# Sequence changes at the interface between a nanobody and cold shock-like protein CspA

The target is the cold shock-like protein CspA from Pseudomonadota, and the binder is a nanobody. Residue numbers simply count along each chain as shown.

Target sequence: MTTSTQTGTVKFFNATKGFGFIAPQDGSKDVFVHISAVERAGLGTLNENQKVSFDTERGDNGKISATNLKAL

Starting nanobody: QVQLVESGGGLVQPGGSLRLSCAASGFTVSTNDMGWFRQDPGKEREFVAALFSDGGSTAYADSVKGRFTISRDNAKNTLYLQMNNPKPEDTAVYYCARLSVIYDGGPAQLDEYWGQGTQVTVSS

In silico complex, binder last:
């Protein structure tokens, strides 16, 4: 299974609550991002309006989240 | 049983103001992360504002910063969106949502519980 890498802009990231949303550049649905994915990418945190690349993954309950984050 | 009921939508003039309400039942607004989202016909639902349970911190989409304010009334168990200086591009159905991070045997995911929405129309 191959996922396309997307780019987007961080709408917000609340490090205390451990999540945020990324607005994809193509105008598609905002993508949930959890702090664990941010830490796994070595980024520490995300900042509002930060540009990132990411893949999407679907969990067992059908929800979509960002993975493989990279700062751009 | 969880319910979110949005109200307060309608027609508003540019530069005016409107306050949306979201009455919650089945859970406590002040101890949950809450948000407002909006959707134009033919477009995806987009984030507008969030009010977090961590002492009431907030987040706003750039397109609404300085114009919209999210708040809550704990006694009424109600979330609000104050819309000042609305613009024609703010026309949409506005949805209240409860946001929960869930851990279902895999990576963390967001569970979103939505209300039915309330229409806001900003005349041009």
């Amino acid at each position: 299974m191959t996922t396309s890498t997307q780019t987007g802009t961080v709408k917000f990231f609340n490090a205390t609550k451990g999540f945020g949303f990324i607005a994809p550049q193509d105008g598609s649905k905002d993508v949930f991002v959890h702090i664990s994915a941010v830490e796994r990418a070595g980024l520490g945190t995300l900042n509002e309006n930060q540009k990132v690349s990411f893949d999407t993954e679907r969990g067992d309950n059908g929800k979509i989240s960002a993975t493989n984050l990279k700062a751009l | 049983q969880v319910q979110l009921v949005e109200s307060g939508g309608g027609l508003v003039q540019p530069g005016g103001s409107l306050r949306l309400s979201c009455a919650a039942s089945g859970f406590t607004v002040s101890t949950n992360d809450m948000g407002w989202f909006r959707q134009d016909p033919g477009k995806e639902r987009e984030f507008v504002a969030a009010l977090f349970s961590d002492g009431g911190s907030t987040a706003y989409a750039d397109s609404v910063k300085g114009r919209f304010t999210i708040s809550r009334d704990n006694a009424k168990n109600t979330l609000y969106l104050q819309m000042n200086n609305p613009k024609p591009e703010d026309t949409a159905v506005y949805y209240c949502a409860r946001l929960s991070v869930i851990y279902d045997g895999g990576p963390a995911q967001l569970d979103e519980y939505w209300g039915q929405g309330t229409q806001v129309t900003v005349s041009s």

The structures and the binding effects described here are all computed, not measured, and experiments might show something different.

## CDR2 beside K17

The first design takes the starting nanobody as its reference and carries S to D at position 53, in CDR2. In this binder, the substitution is predicted not to alter binding, and the reference stays as it was. In the reference, S53 hydrogen-bonds to target residue K17, a lysine in a loop. D53 forms a salt bridge with the same lysine instead. The new charge suits K17, but the binder's D33 already pairs with it, so a second acid may have little left to add.

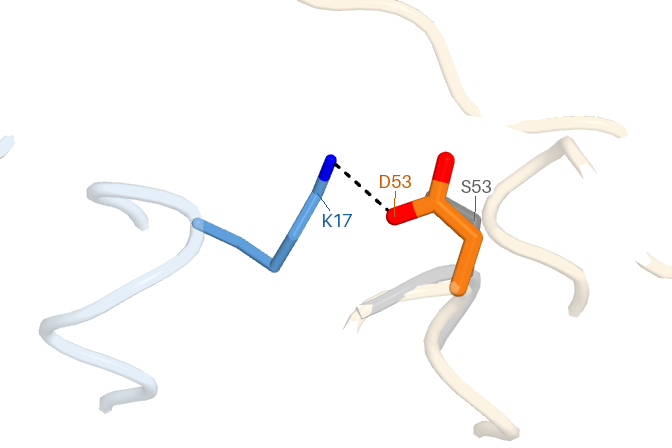
S to D at position 53, with the old side chain in gray, the new one in orange and target residue K17 in blue. In every panel, a dashed line is a polar contact in that particular model; the text counts only contacts that most of the models share.

## The CDR3 stretch from 107 to 110

The next design carries P to R at position 107, in CDR3. From what the model says, this substitution likely enhances binding, by a plain margin, and it is carried forward into the reference. P107 rests against target residue E57, on a strand. R107 keeps that contact and adds a salt bridge to E57. Elsewhere, the binder's D104 gains hydrogen bonds to the backbone of target residues D60 and N61, while Y103 loses its contact and hydrogen bond with H34, and Q109 loses its contact with G59. Opposite charges meeting at E57 probably account for at least part of the gain.

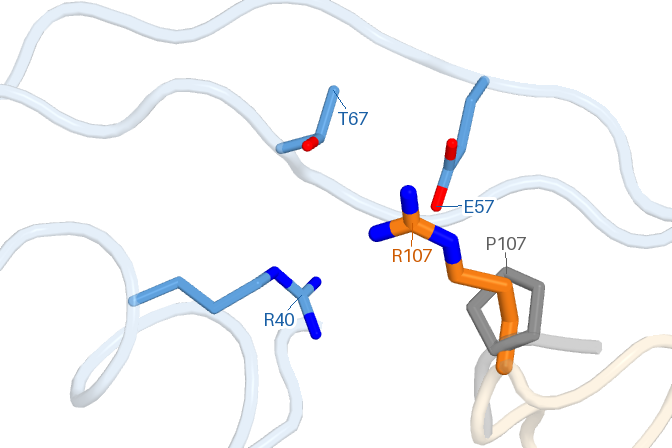
P to R at position 107, with target residues R40, E57 and T67.

One position along, the following design has A to G at position 108. It seems that this substitution, when placed in the reference, is unfavorable to binding, a plain predicted loss, so it is not kept. A108 sits against target residue H34. G108 comes only marginally near H34 and its neighbors F32, S36 and S65. Some contacts return, Y103 with H34 and Q109 with G59, but the binder's F47 loses F21, and D104 loses its hydrogen bond to the backbone of N61. The likeliest reason is size: glycine has no side chain to fill the space that alanine's methyl group occupies.

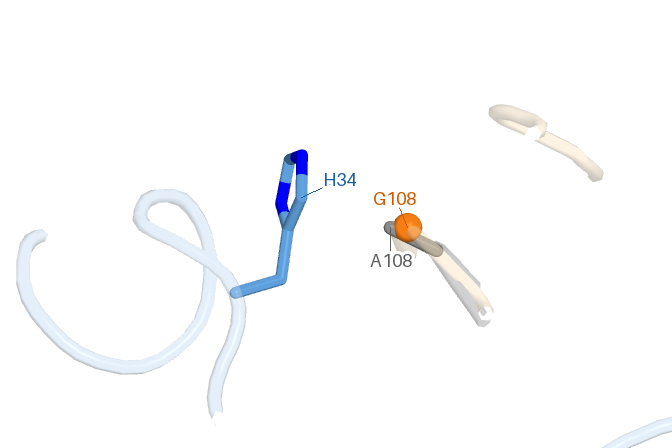
A to G at position 108, with target residue H34.

Also in CDR3, another design carries L to F at position 110. Under this substitution, the predicted affinity of the binder moves downward, again by a plain margin, and the reference is unchanged. L110 lies among three target phenylalanines, F19, F21 and F32. F110 stays against F21 and F32 but loses F19, while its backbone gains a hydrogen bond to N61. Y103 recovers its hydrogen bond to H34, and Q109 gains G59 and a hydrogen bond to the backbone of N61. Against that, F47 loses F21, S57 loses its hydrogen bond to N14, and D104 loses the one to the backbone of D60. Both side chains are hydrophobic, so the larger ring may simply fit this site less well than leucine does.

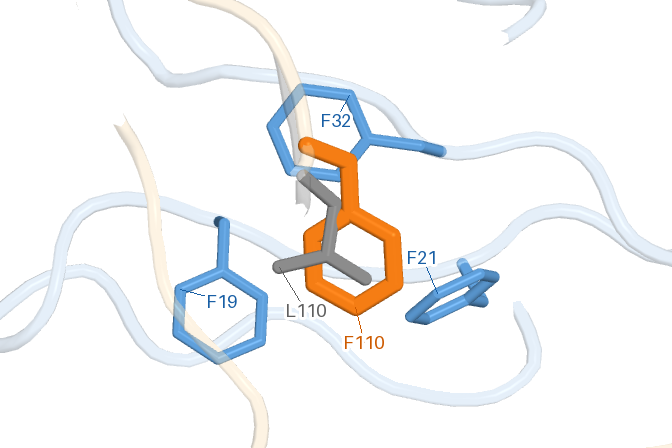
L to F at position 110, with target residues F19, F21 and F32.

## CDR1 and the edge of CDR2

Moving to CDR1, the next design has D to Y at position 33. The predicted binding outcome for this substitution, with the reference as the point of comparison, is a large loss, and D33 is retained. D33 contacts target residue K17 and forms a salt bridge with it. With Y33, the model gives no placement of the complex that can be trusted, so no new contacts can be read. Tyrosine is uncharged, and losing the negative charge opposite K17 is a probable part of the cost.

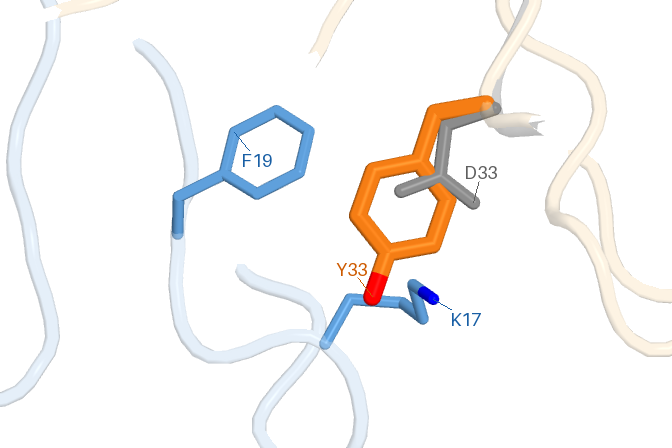
D to Y at position 33, the variant laid onto the earlier design's pose, with target residues K17 and F19.

In CDR2, a further design carries S to R at position 57. In this binder, the substitution is predicted to reduce binding, a plain loss, and it is set aside. S57 hydrogen-bonds to target residue N14, on a strand, whereas R57 hydrogen-bonds to T16, in the neighboring loop. The binder's F47 meanwhile loses its contacts with K11 and F21 and its backbone hydrogen bond to D30. The polar link is therefore exchanged rather than lost, and the cost may come from fitting a much larger, charged side chain where a small one sat.

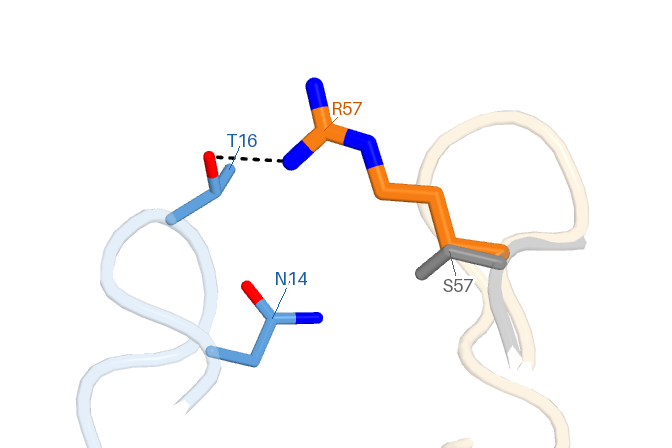
S to R at position 57, with target residues N14 and T16.

## CDR3 around K63

Two substitutions arrive together in the next design, both in CDR3: S to G at position 100 and Q to W at position 109. From what the model says, the pair likely enhances binding, by a plain margin, and both are carried forward. Neither S100 nor G100 has a steady contact with the target. Q109 rests against K63 alone, but W109 reaches E57, R58, G59, N61, K63, I64 and S65. I102 also gains K63, and Y103 regains its contact and hydrogen bond with H34. F47 loses F21, S57 loses its hydrogen bond to N14, and V101 loses F19. The tryptophan's broad aromatic surface is a plausible source of the gain, though a share from G100 cannot be excluded, as the two are not tested apart.

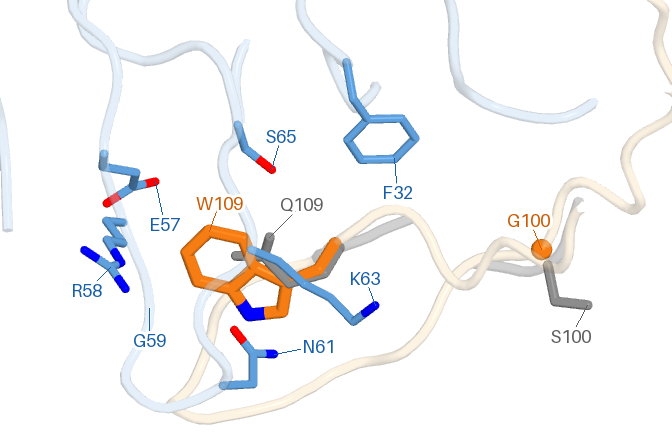
Q to W at position 109 and S to G at position 100, with target residues F32, E57, R58, G59, N61, K63 and S65.

Near the end of CDR3, the following design has E to D at position 112. It seems that this substitution, when placed in the reference, is favorable to binding, a plain predicted gain, and D112 joins the reference. E112 has no steady contact with the target, while D112 forms a salt bridge with K63. Both side chains are acidic, so the charge itself is not new. The shorter side chain may simply be better placed to use it.

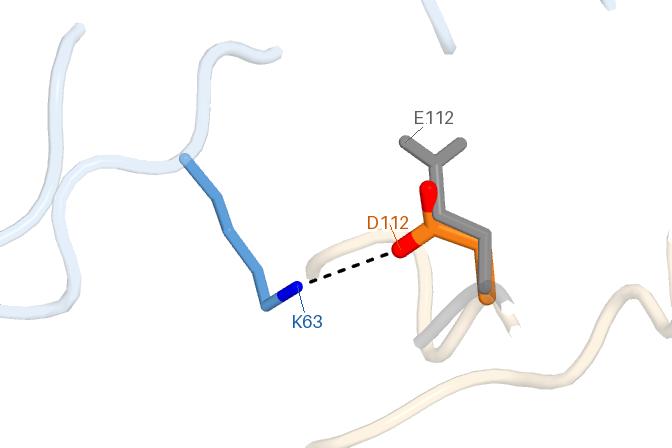
E to D at position 112, with target residue K63.

## CDR2 and CDR3 against the aromatic strands

The next design pairs F to Y at position 52, in CDR2, with L to V at position 110, in CDR3. Under these two substitutions, the predicted affinity of the binder moves sharply downward, and neither is kept. F52 lies against target residues F12, N14, K17 and F19. L110 contacts F21 and F32, and its backbone hydrogen-bonds to K63. The model offers no dependable placement for the variant, so the contacts cannot show what replaces these. One change adds a polar hydroxyl and the other shortens a hydrophobic side chain, and this design alone cannot divide the loss between them.

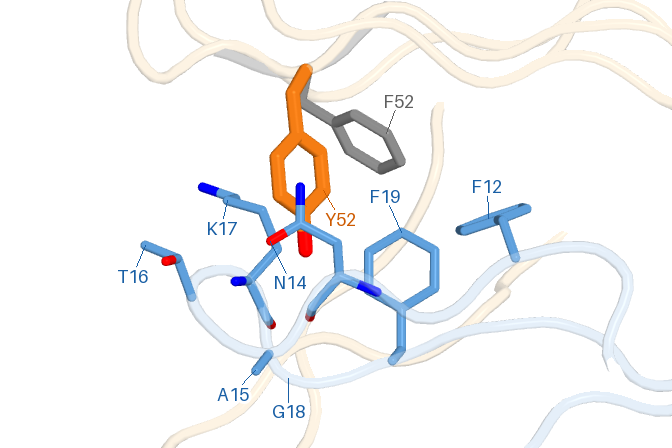
F to Y at position 52, the variant laid onto the earlier design's pose, with target residues F12, N14, A15, T16, K17, G18 and F19.

Position 108 comes up again, now with A to N. The predicted binding outcome for this substitution, with the reference as the point of comparison, is a large loss, and A108 remains. In the reference, A108 touches H34, and its backbone hydrogen-bonds to S65. N108 has no steady contact with the target. The disturbance spreads: Y103 loses both its contact and its hydrogen bond with H34, and W109 loses N61. Asparagine is bulkier and more polar than alanine, and this site probably has little room for either property.

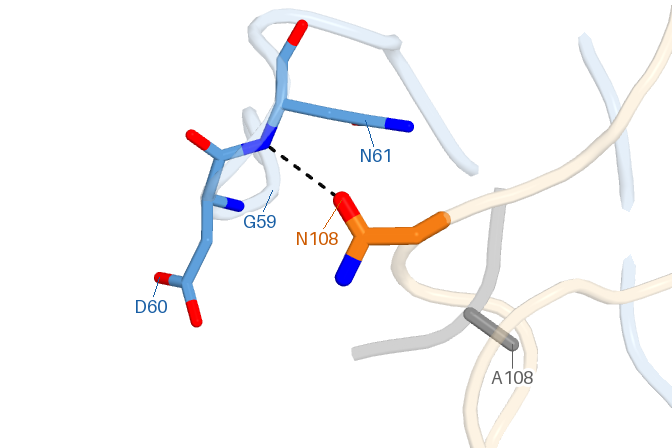
A to N at position 108, the old binder laid onto the new pose, with target residues G59, D60 and N61.

Elsewhere in CDR3, another design carries I to F at position 102. In this binder, the substitution is predicted not to alter binding, and the reference stands. I102 rests against K63, while F102 touches both K63 and N61. D104 gains a hydrogen bond to N61, but the backbone of L110 gives up its hydrogen bond to K63. Both side chains are hydrophobic, and the small gains and the loss may roughly cancel.

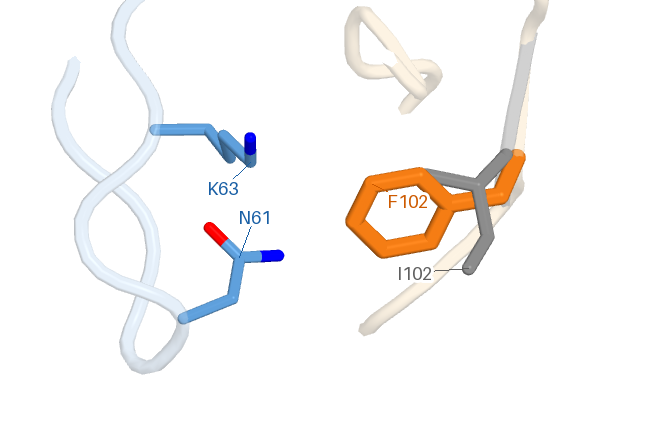
I to F at position 102, with target residues N61 and K63.

F to Y at position 52 then returns, this time alongside D to S at position 104, in CDR3. From what the model says, this pair likely diminishes binding, by a large margin, and the reference keeps F52 and D104. Y52 still touches F12, N14 and K17 but no longer F19. At position 104, aspartate and serine alike make only a marginal approach to N61. The added hydroxyl may be poorly suited to a site beside phenylalanines, although the pair by itself does not prove which substitution is responsible.

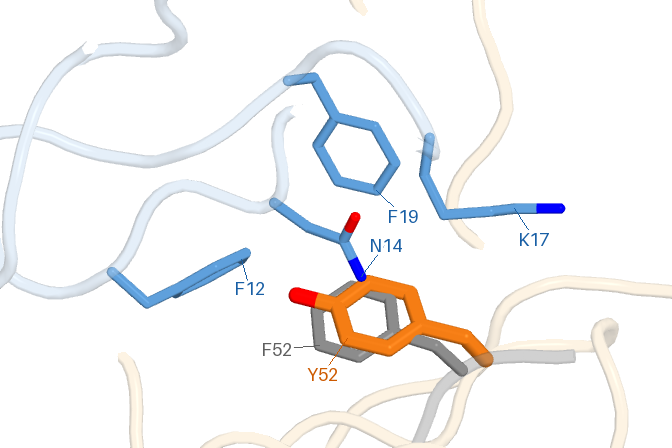
F to Y at position 52, with target residues F12, N14, K17 and F19.

## CDR2 and CDR3 at the loops of the target

Back in CDR2, the next design has D to S at position 54. It seems that this substitution, when placed in the reference, is inconsequential for binding as predicted, and D54 stays. D54 rests against K17, and S54 makes only slight contact with it. Although D54 is acidic, it forms no salt bridge with this lysine in the reference, which may be why the lost charge costs so little.

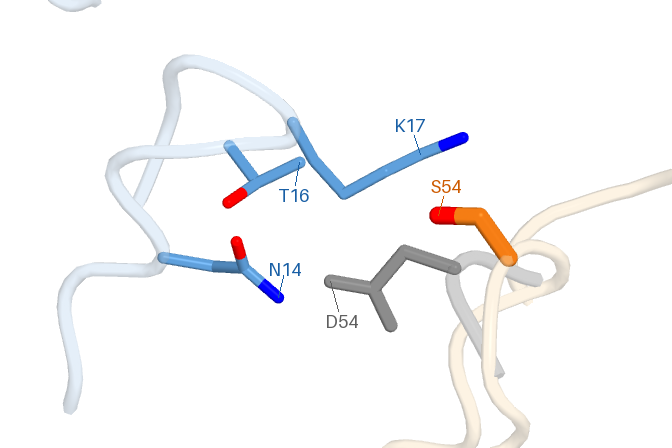
D to S at position 54, with target residues N14, T16 and K17.

The following design carries D to S at position 104 by itself. Under this substitution, the predicted affinity of the binder does not move, and the reference is unchanged. Both side chains only graze N61, so there is little contact to lose. This result also bears on the earlier pair: since S104 alone is neutral, the large loss seen with Y52 most likely comes from position 52, unless the two substitutions affect each other.

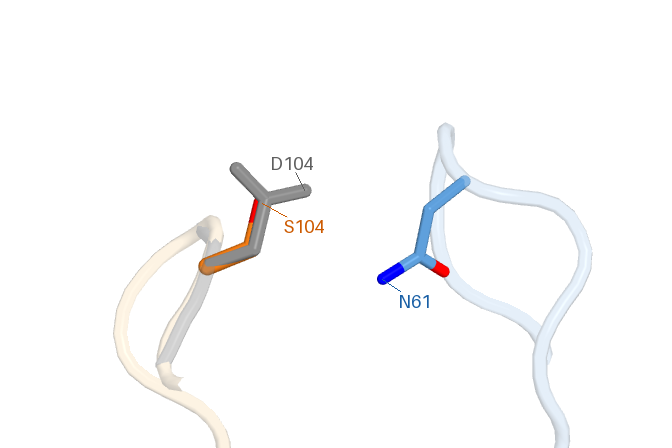
D to S at position 104, with target residue N61.

## CDR3 against the phenylalanines and H34

The next design has L to S at position 110. The predicted binding outcome for this substitution, with the reference as the point of comparison, is a large loss, and L110 is kept. S110 retains F32 but loses F21, along with the backbone hydrogen bond to K63. Neighbors suffer too: F37 loses F21, F52 loses F19, and D112 loses its salt bridge with K63. A small polar side chain probably cannot stand in for leucine's hydrophobic bulk beside these rings.

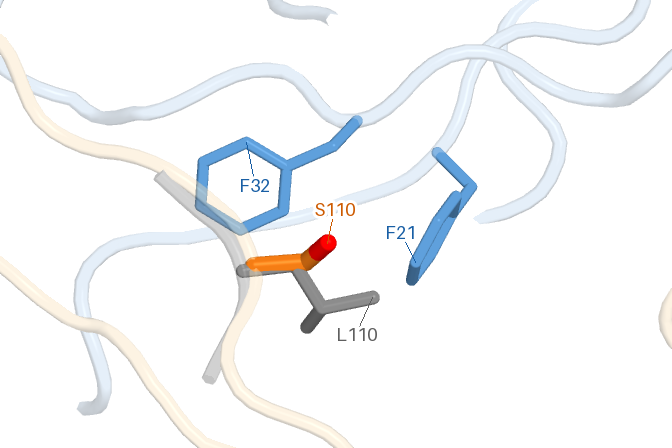
L to S at position 110, with target residues F21 and F32.

At position 101, another design carries V to I. In this binder, the substitution is predicted to leave binding unaltered, and V101 remains. V101 rests against H34, and I101 keeps that contact while adding F19. The two side chains are alike in character and close in size, so a similar result is unsurprising, even though the extra contact brings no predicted benefit.

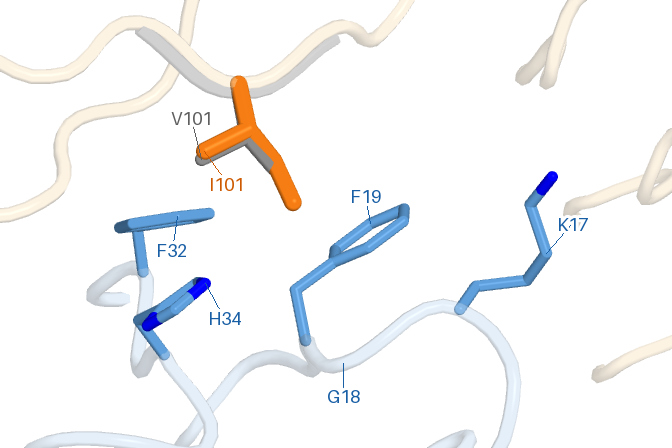
V to I at position 101, with target residues K17, G18, F19, F32 and H34.

The next design combines V to Y at position 101 with A to R at position 108. From what the model says, the pair likely diminishes binding, by a large margin, and neither is carried forward. The reference has V101 and A108 both against H34, with the backbone of A108 hydrogen-bonded to S65. The variant has no reliably predicted placement, so its contacts stay unknown. Both new side chains are much larger than the old ones, and crowding is a reasonable suspicion, but the loss cannot be assigned to either.

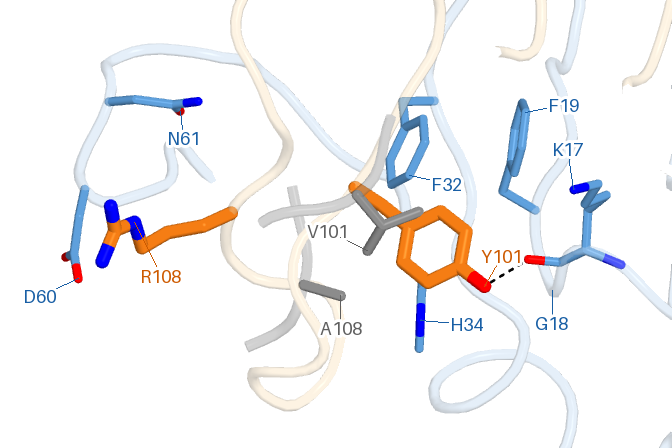
V to Y at position 101 and A to R at position 108, with target residues K17, G18, F19, F32, H34, D60 and N61.

The best design overall is therefore the reference with G100, R107, W109 and D112, which is predicted to bind far better than the starting nanobody.

Best design: QVQLVESGGGLVQPGGSLRLSCAASGFTVSTNDMGWFRQDPGKEREFVAALFSDGGSTAYADSVKGRFTISRDNAKNTLYLQMNNPKPEDTAVYYCARLGVIYDGGRAWLDDYWGQGTQVTVSS

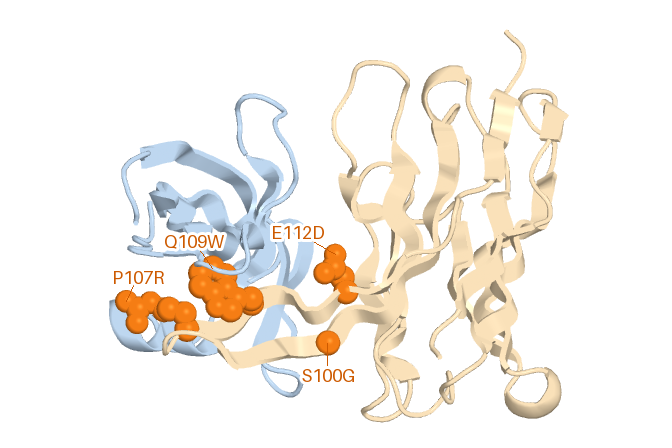
The whole final complex, with the target in pale blue, the binder in pale orange and the side chains that differ from the start as orange spheres.

## What CspA wants from this binder

The predictions favor a hydrophobic core ringed by well-matched charges. Position 110 faces F21 and F32 and favors leucine. Phenylalanine is predicted to be worse and serine far worse, while valine is seen only in a failing pair. Position 52 favors phenylalanine against F12, N14, K17 and F19. Tyrosine appears in two designs with large predicted losses, and the neutral result for S104 alone makes tyrosine the likely cause in one of them.

Position 108 favors alanine, small but not absent: glycine loses plainly and asparagine heavily, and arginine fares badly in a pair that leaves its own effect unresolved. Position 101 accepts valine or isoleucine, and position 102 accepts isoleucine or phenylalanine.

Among the charges, an acid at position 33 is favored opposite K17, at least over tyrosine. Arginine at 107 suits E57, and aspartate at 112 suits K63 better than glutamate does. A wide aromatic side chain at 109 is favored across the strand residues around K63, with the caution that tryptophan arrives together with G100.

Other positions are more forgiving. At 53, serine and aspartate are predicted to be equivalent, as are aspartate and serine at 54 and at 104. At 57, small serine is favored over arginine, though its hydrogen bond to N14 is absent from the best design and so does not seem essential.

What the predictions advise against is polarity beside the phenylalanines, bulk at position 108, and the loss of the acid facing K17. An added contact is no guarantee either, since several substitutions gain one without any predicted improvement.